Designing a minibinder for ribosomal protein bL25

The target was large ribosomal subunit protein bL25 from Acetoanaerobium, possibly a single domain of it.

Target sequence: MKLMKRDEKAGALRKQDMIPGVVYGHGIDAISVKVPRKEFVKSYEKFRQTKTFNCEIDQSPHQVYIKDVQRDVLNPEKITHFDLLKVSASDKIHTRLPIVLLGRENIERQGLIVQQSLNDIDVKYQVGKGLESIEVDIADFKDGDTLKVSDVKVPDYVDVLEDMDMLVASIAHPRVEAEPVEGEAAEVPLVE

Starting binder sequence: GYDYYYLYRYFLKKFQDRYYDEYGEDLSDEELEEAMDRMSERELRRFFGDETLREFKEFRRERQ

Predicted structure:
């Protein structure tokens, strides 16, 4: 990704289909930059906020990762601003990894509900490693089962920074609210 | 130290870009600094993402 230094304010760049950003890190001053939207989107699709890549600022190479992005309120797919953190090989990436629950469809076909309370997990891992998500197989989970952060298996190189007791997901049955029940406690309806 | 200087410069440039997006106004560095100093954490959430705001709060705490 080839970055251009800029003097213009962020709003002026929208007419040019450019995305404004900031590059920062140890050993450099914070630099206001711009990049064509198409070029940024290609890098974002490939690296997300989870992998390092090389960029160029005034012909000077830097190893960076996308630390943060801002999105349009009305069109969340449109990134309107980005931050790049300069790193070295001895640094760690600090990011949030999506938690992807595998087998959710099988659970839902059985008439159960998967309640996901935590959609991503706060982590650190060495520069040069790459992870797009953490996948957890829940196909064998049953009504009332819970998944906590402590139950999530991660590669050995990943440091989890989340509270280990935090709930990630739970399996519940739907409540059937029969109306009205003739003055007695309704039996729990069987869902087949 | 040197670490807090580059973070300070980053916070200014980030806030400047976001302030322009929010209000359509160009402010001087001094005006941006004054605005950041006066704003509450809730107000700052409009300008910083969660990661940046957490770092900014740590930065301010160390600058007593």
């Amino acid at each position: 990704m080839k970055l251009m230094k800029r003097d213009e304010k962020a709003g002026a760049l929208r007419k040019q289909d450019m995305i404004p950003g900031v590059v920062y890190g140890h050993g450099i001053d914070a630099i206001s930059v711009k990049v064509p939207r198409k070029e940024f989107v290609k890098s974002y699709e490939k690296f997300r906020q989870t992998k390092t890549f090389n960029c160029e600022i005034d012909q000077s190479p830097h190893q960076v990762y996308i630390k943060d992005v801002q999105r349009d309120v009305l069109n969340p797919e449109k990134i309107t601003h980005f931050d790049l953190l300069k790193v070295s090989a001895s640094d760690k990436i600090h990011t949030r990894l999506p938690i992807v629950l595998l087998g959710r469809e099988n659970i839902e076909r059985q008439g159960l509900i998967v309640q996901q309370s935590l959609n991503d997990i706060d982590v650190k891992y060495q520069v040069g490693k790459g992870l797009e998500s953490i996948e957890v197989d829940i196909a064998d989970f049953k009504d009332g089962d819970t998944l906590k952060v402590s139950d999530v298996k991660v590669p050995d190189y990943v440091d989890v920074l989340e509270d280990m007791d935090m709930l990630v997901a739970s399996i519940a049955h739907p409540r059937v609210e029969a109306e009205p029940v003739e003055g007695e406690a309704a039996e729990v309806p069987l869902v087949e | 130290g040197y670490d807090y200087y580059y973070l300070y410069r980053y916070f200014l440039k980030k806030f400047q870009d976001r302030y322009y997006d929010e209000y359509g106004e160009d402010l001087s560095d001094e005006e941006l600094e004054e605005a950041m100093d006066r704003m509450s954490e809730r107000e700052l959430r409009r300008f910083f993402g969660d990661e940046t705001l957490r770092e900014f709060k740590e930065f301010r705490r160390e600058r007593q």

All structures and binding changes described here were predicted by computation, and none was observed experimentally.

We began with L7Q, in the binder's first helix, and it scored about level with the starting design. The leucine had rested against target Y24, whereas the more polar glutamine found no lasting partner. Nearby, binder Y6 moved from target Y24, G25 and H26 to D29, and binder K14 gained a salt bridge to target D68. The leucine's contact seemed dispensable, but with nothing gained overall, L7 stayed.

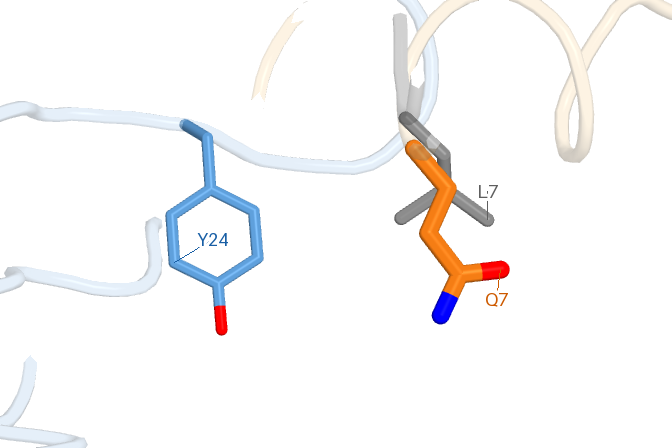
L7Q beside target Y24, with the old side chain in gray, the new one in orange and target residues in blue. The close-ups each come from a single predicted structure, whose polar contacts are dashed; the text counts only contacts that most of the models share.

D17P, further along that helix, was predicted to impair binding severely. The aspartate had formed a salt bridge with target R6, hydrogen-bonded to H81 and lain against A10. With proline, the binder could not be placed reliably. Proline lacks both the charge and the backbone NH that a helix needs, so lost contacts and a distorted helix were both plausible causes.

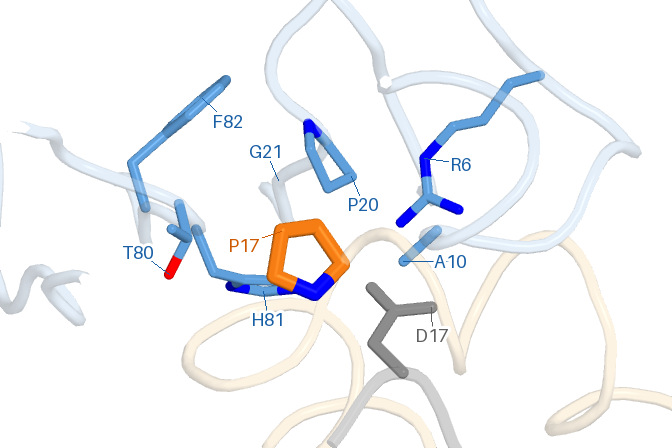
D17P laid onto the earlier design's pose, near target R6, A10 and H81.

R54Y, in the fourth helix, was expected neither to help nor to hurt. The arginine had only grazed target H94, and the tyrosine made no consistent contact. This position apparently contributed little, and the starting design remained the best design so far.

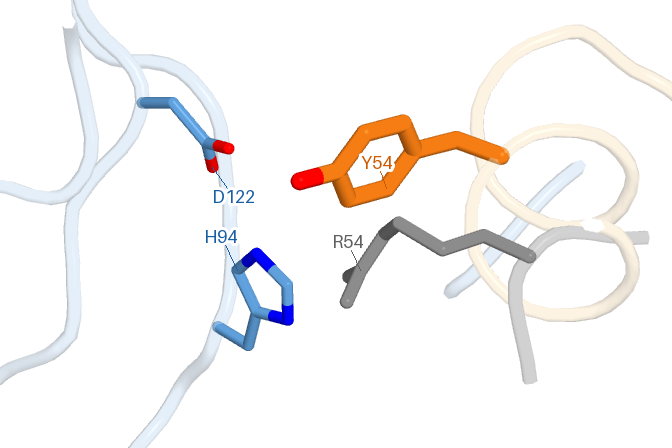
R54Y with target H94 and D122.

The next design combined Y10E and K14E in the first helix, and it scored far below the starting design. Binder Y10 had covered target V22, Y24 and D83 and hydrogen-bonded to D83. Binder K14 had made a salt bridge to that same aspartate, with hydrogen bonds to target Q70 and H81. The double mutant had no well-defined binding position. Two new negative charges near D83 would probably be repelled, though neither mutation could be blamed individually.

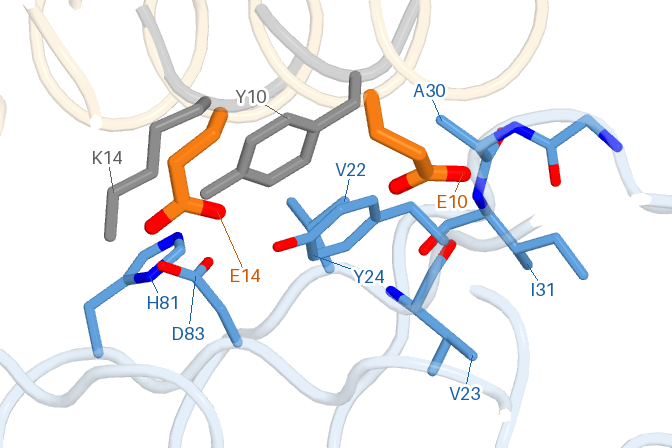
Y10E and K14E laid onto the earlier design's pose, near target V22, Y24, H81 and D83.

With D26L, in the loop after the first helix, affinity was expected to fall. The aspartate had sat against target K9, and leucine left the binder's placement uncertain. A negative side chain suits a neighboring lysine, so leucine may have removed a useful attraction or changed the loop's shape.

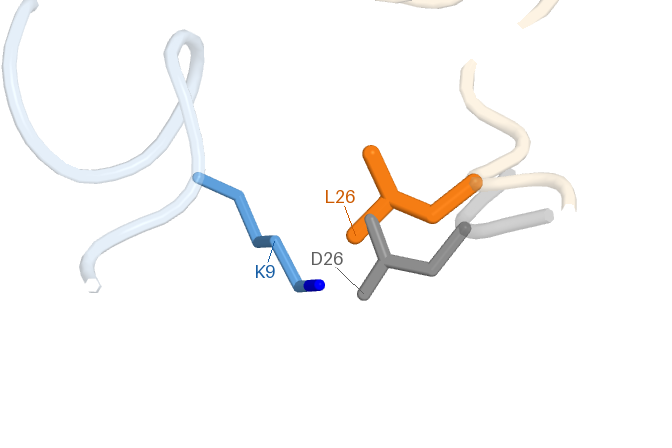
D26L next to target K9.

Pairing D26F in that loop with E55K in the fourth helix was expected to hurt badly. Both original residues were acids facing target lysines: D26 lay against K9, and E55 formed a salt bridge with K67. No dependable arrangement of the complex emerged. Phenylalanine again removed the loop's charge, while the new lysine would confront K67 with a like charge. Either or both could have been responsible.

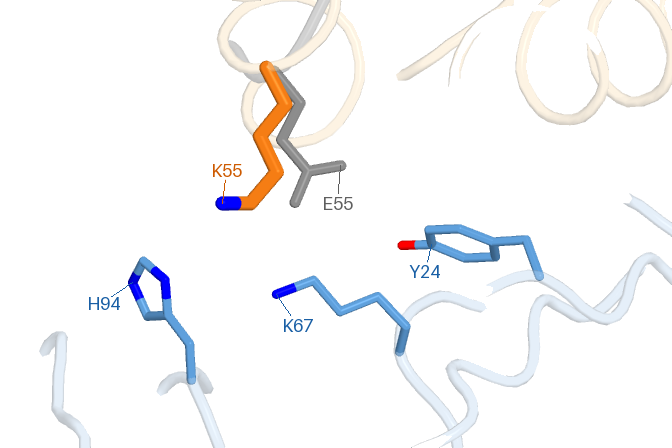
E55K laid onto the earlier design's pose, near target Y24, K67 and H94.

Back in the first helix, L7F left predicted binding essentially unchanged. Phenylalanine leaned on target Y24 just as leucine had, while binder Y6 traded target Y24 and G25 for G27, I28 and D29. Position 7 had now accepted both a polar side chain and an aromatic one, with no advantage from either.

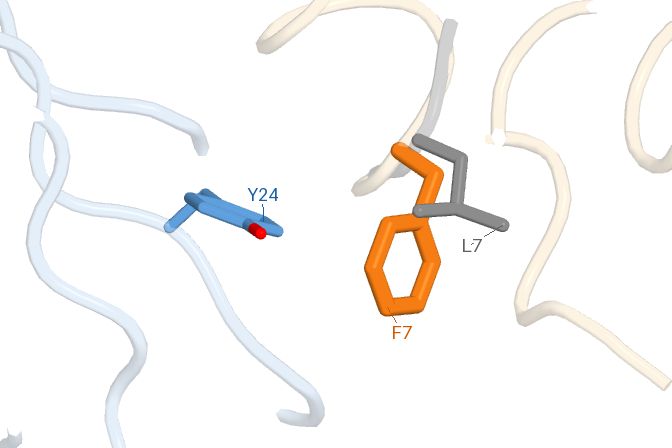
L7F beside target Y24.

R9A with Y10R, neighbors in the same helix, was predicted to impair binding greatly. Binder R9 had merely brushed target D29 and A30, whereas Y10 had been seated on V22, Y24 and D83. The variant could not be positioned with confidence. Arginine might in principle pair with D83, but it probably replaced the ring poorly over V22 and Y24. The accompanying R9A left that explanation unproven.

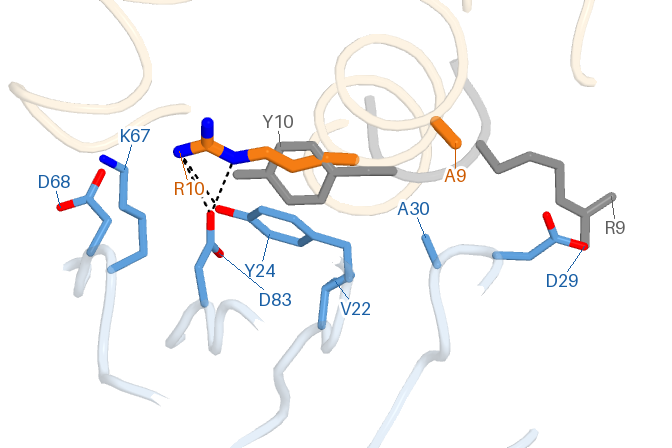
Y10R and R9A, with target residues including V22, Y24, D29 and D83.

Y10Q on its own scored far below the starting design, still the best design so far. Glutamine can donate a hydrogen bond, as the tyrosine had to target D83, yet no convincing complex formed. This single mutation suggested that position 10 needed its broad ring against target V22 and Y24, and that hydrogen-bonding ability was not enough.

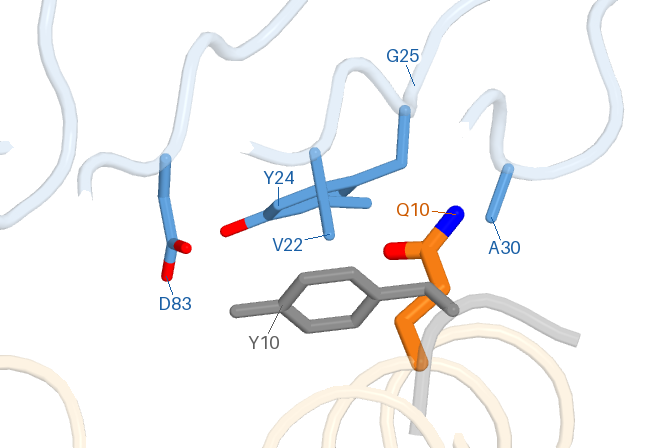
Y10Q among target V22, Y24 and D83.

For Y5F, earlier in that helix, no real change in affinity was expected. The tyrosine had only skimmed target D29, and phenylalanine had no regular partner. Binder Y6 shifted again, from target Y24, G25 and H26 to I28 and D29. Its repeated movement at no apparent cost suggested that this end of the interface was loosely constrained.

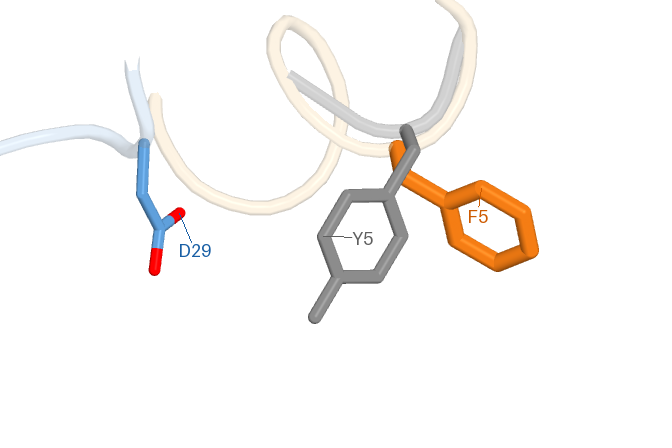
Y5F near target D29.

Y10F in the first helix, together with E51S in the fourth, was predicted to improve binding. Phenylalanine gave up the hydrogen bond to target D83 but kept the ring against V22, Y24 and D83. Binder E51 had been close to another negative charge, target D122. Serine removed that pairing and settled against target D68, with a hydrogen bond involving the backbone. Relief of repulsion may have helped, but the two mutations' shares could not be separated. Both were carried forward in the new best design so far.

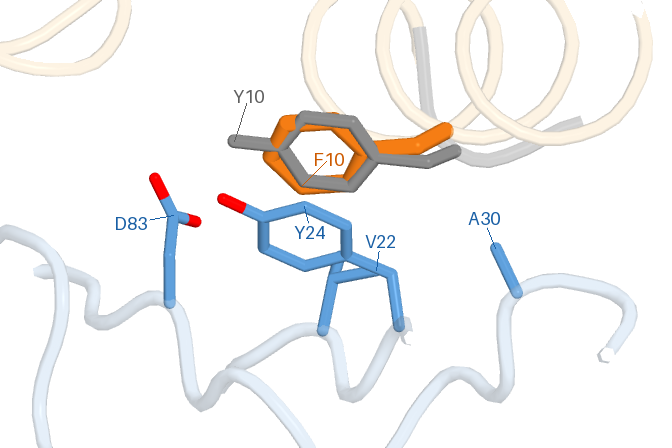
Y10F with target V22, Y24, A30 and D83.

On that background, F10Y plus E55K was expected to reduce affinity sharply. F10 had occupied the patch formed by target V22, Y24 and D83, while E55 had a salt bridge to target K67 and a hydrogen bond to Y24. With both replaced, the binder's position became unreliable. Tyrosine had been accommodated in the starting design, so the charge reversal facing K67 was the likelier cause, although E55K was never tried alone. F10 and E55 stayed.

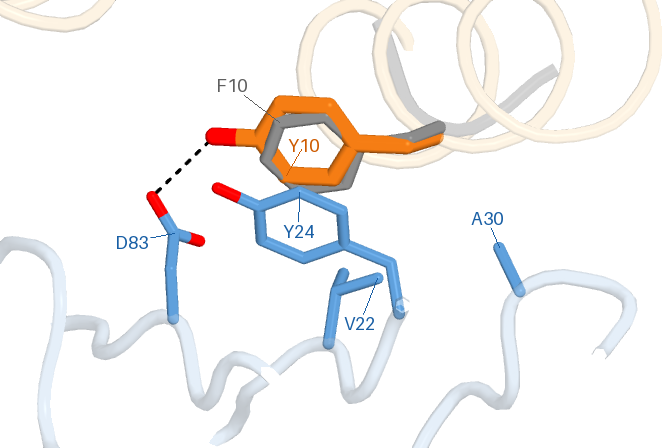
F10Y with target V22, Y24, A30 and D83.

Y20E, late in the first helix, scored above the best design so far. The tyrosine had rested on target K9. Glutamate kept that contact and added hydrogen bonds to the backbone of target A10 and G11, while binder S51 came to lie against target K67. A carboxylate is a good acceptor for backbone NH groups, and the nearby lysine may also have favored its charge. E20 was kept.

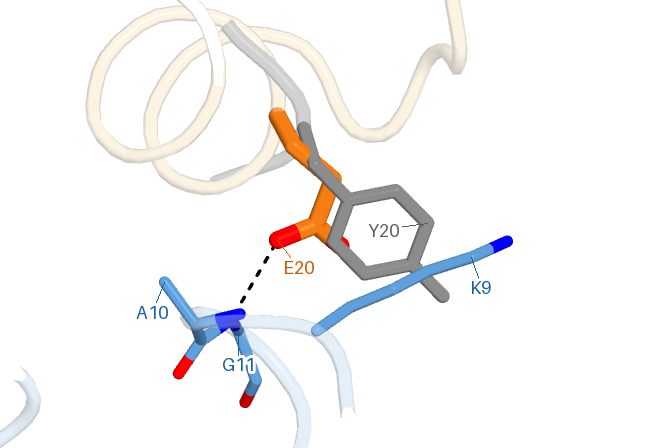
Y20E with target K9, A10 and G11.

K13L, midway along that helix, was expected to hurt relative to this new best design so far. Leucine retained the lysine's contacts with target V22 and A30 and even reached I31. Elsewhere, however, binder R18 left target H81, and binder D50 and S51 lost backbone-mediated hydrogen bonds to target D68 and K67, respectively. The local contacts did not explain the decline, though the branched side chain may have nudged the binder's seating. K13 stayed.

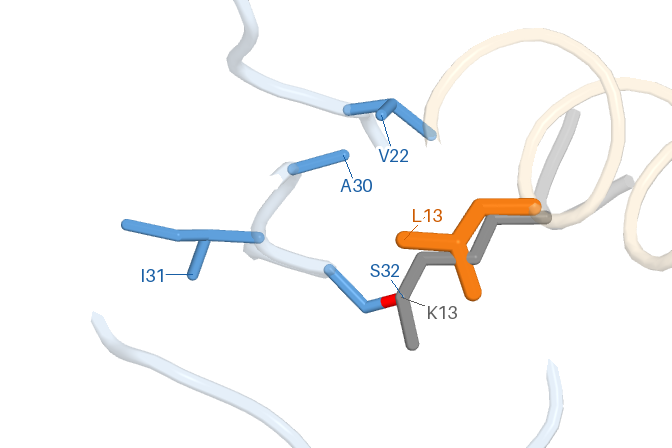
K13L among target V22, A30, I31 and S32.

F47V, in the third helix, was expected to enhance affinity over the best design so far. Both side chains made only glancing contact with target Q70, so the differences lay elsewhere. Binder K14 gained a salt bridge to target D68, E55 regained one to K67, and F48 made a backbone hydrogen bond to Q70. Meanwhile, K14 lost its hydrogen bond to target H81, and the D50 and S51 hydrogen bonds disappeared. The smaller residue may have let the helices settle differently, but this mixed exchange offered no clear explanation. V47 was kept.

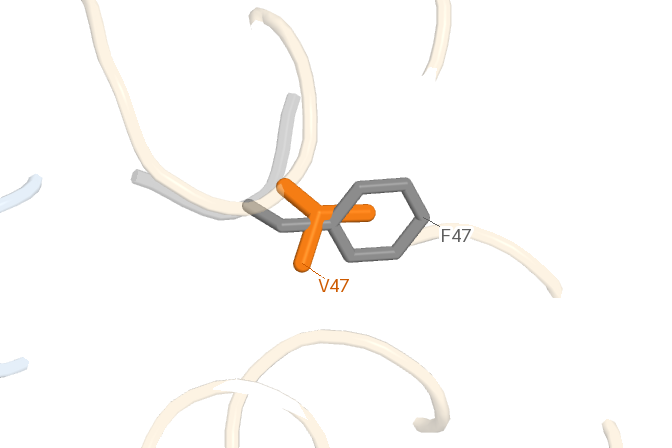
F47V, with no target residue close enough to be drawn.

That design, carrying Y10F, Y20E, F47V and E51S, was the best overall. It scored far above the starting design, and its interface was predicted with confidence. E20 and S51 were no longer among its main contacts, so the bonds seen when they were introduced deserved some caution.

Final binder sequence: GYDYYYLYRFFLKKFQDRYEDEYGEDLSDEELEEAMDRMSERELRRVFGDSTLREFKEFRRERQ

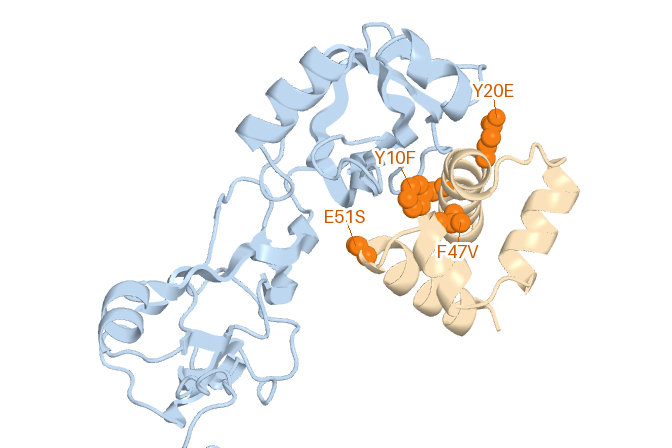
The final complex, with the target in pale blue, the binder in pale orange and the side chains that differed from the start as orange spheres.

So what did this target want? The predictions favored a first helix with an aromatic ring at position 10, lying over target V22, Y24 and D83. Phenylalanine served in the best design, and every design with a polar, ringless side chain there fared much worse. Around the ring, they favored keeping binder K13 against target V22 and A30, K14 paired with D68 and D83, and D17 engaging R6 and H81.

They also favored acids facing the target's positive charges: binder E20 and D26 near target K9, E55 opposite K67, and the untested D21 opposite R14. A smaller side chain was preferred at position 47, and a neutral serine at 51 belonged to an improved pair. Positions 5, 7 and 54 tolerated the substitutions tried. The predictions argued against proline at 17, leucine at 13 and hydrophobic residues at 26, and, on the evidence of paired mutations only, against reversing the charge at 14 or 55.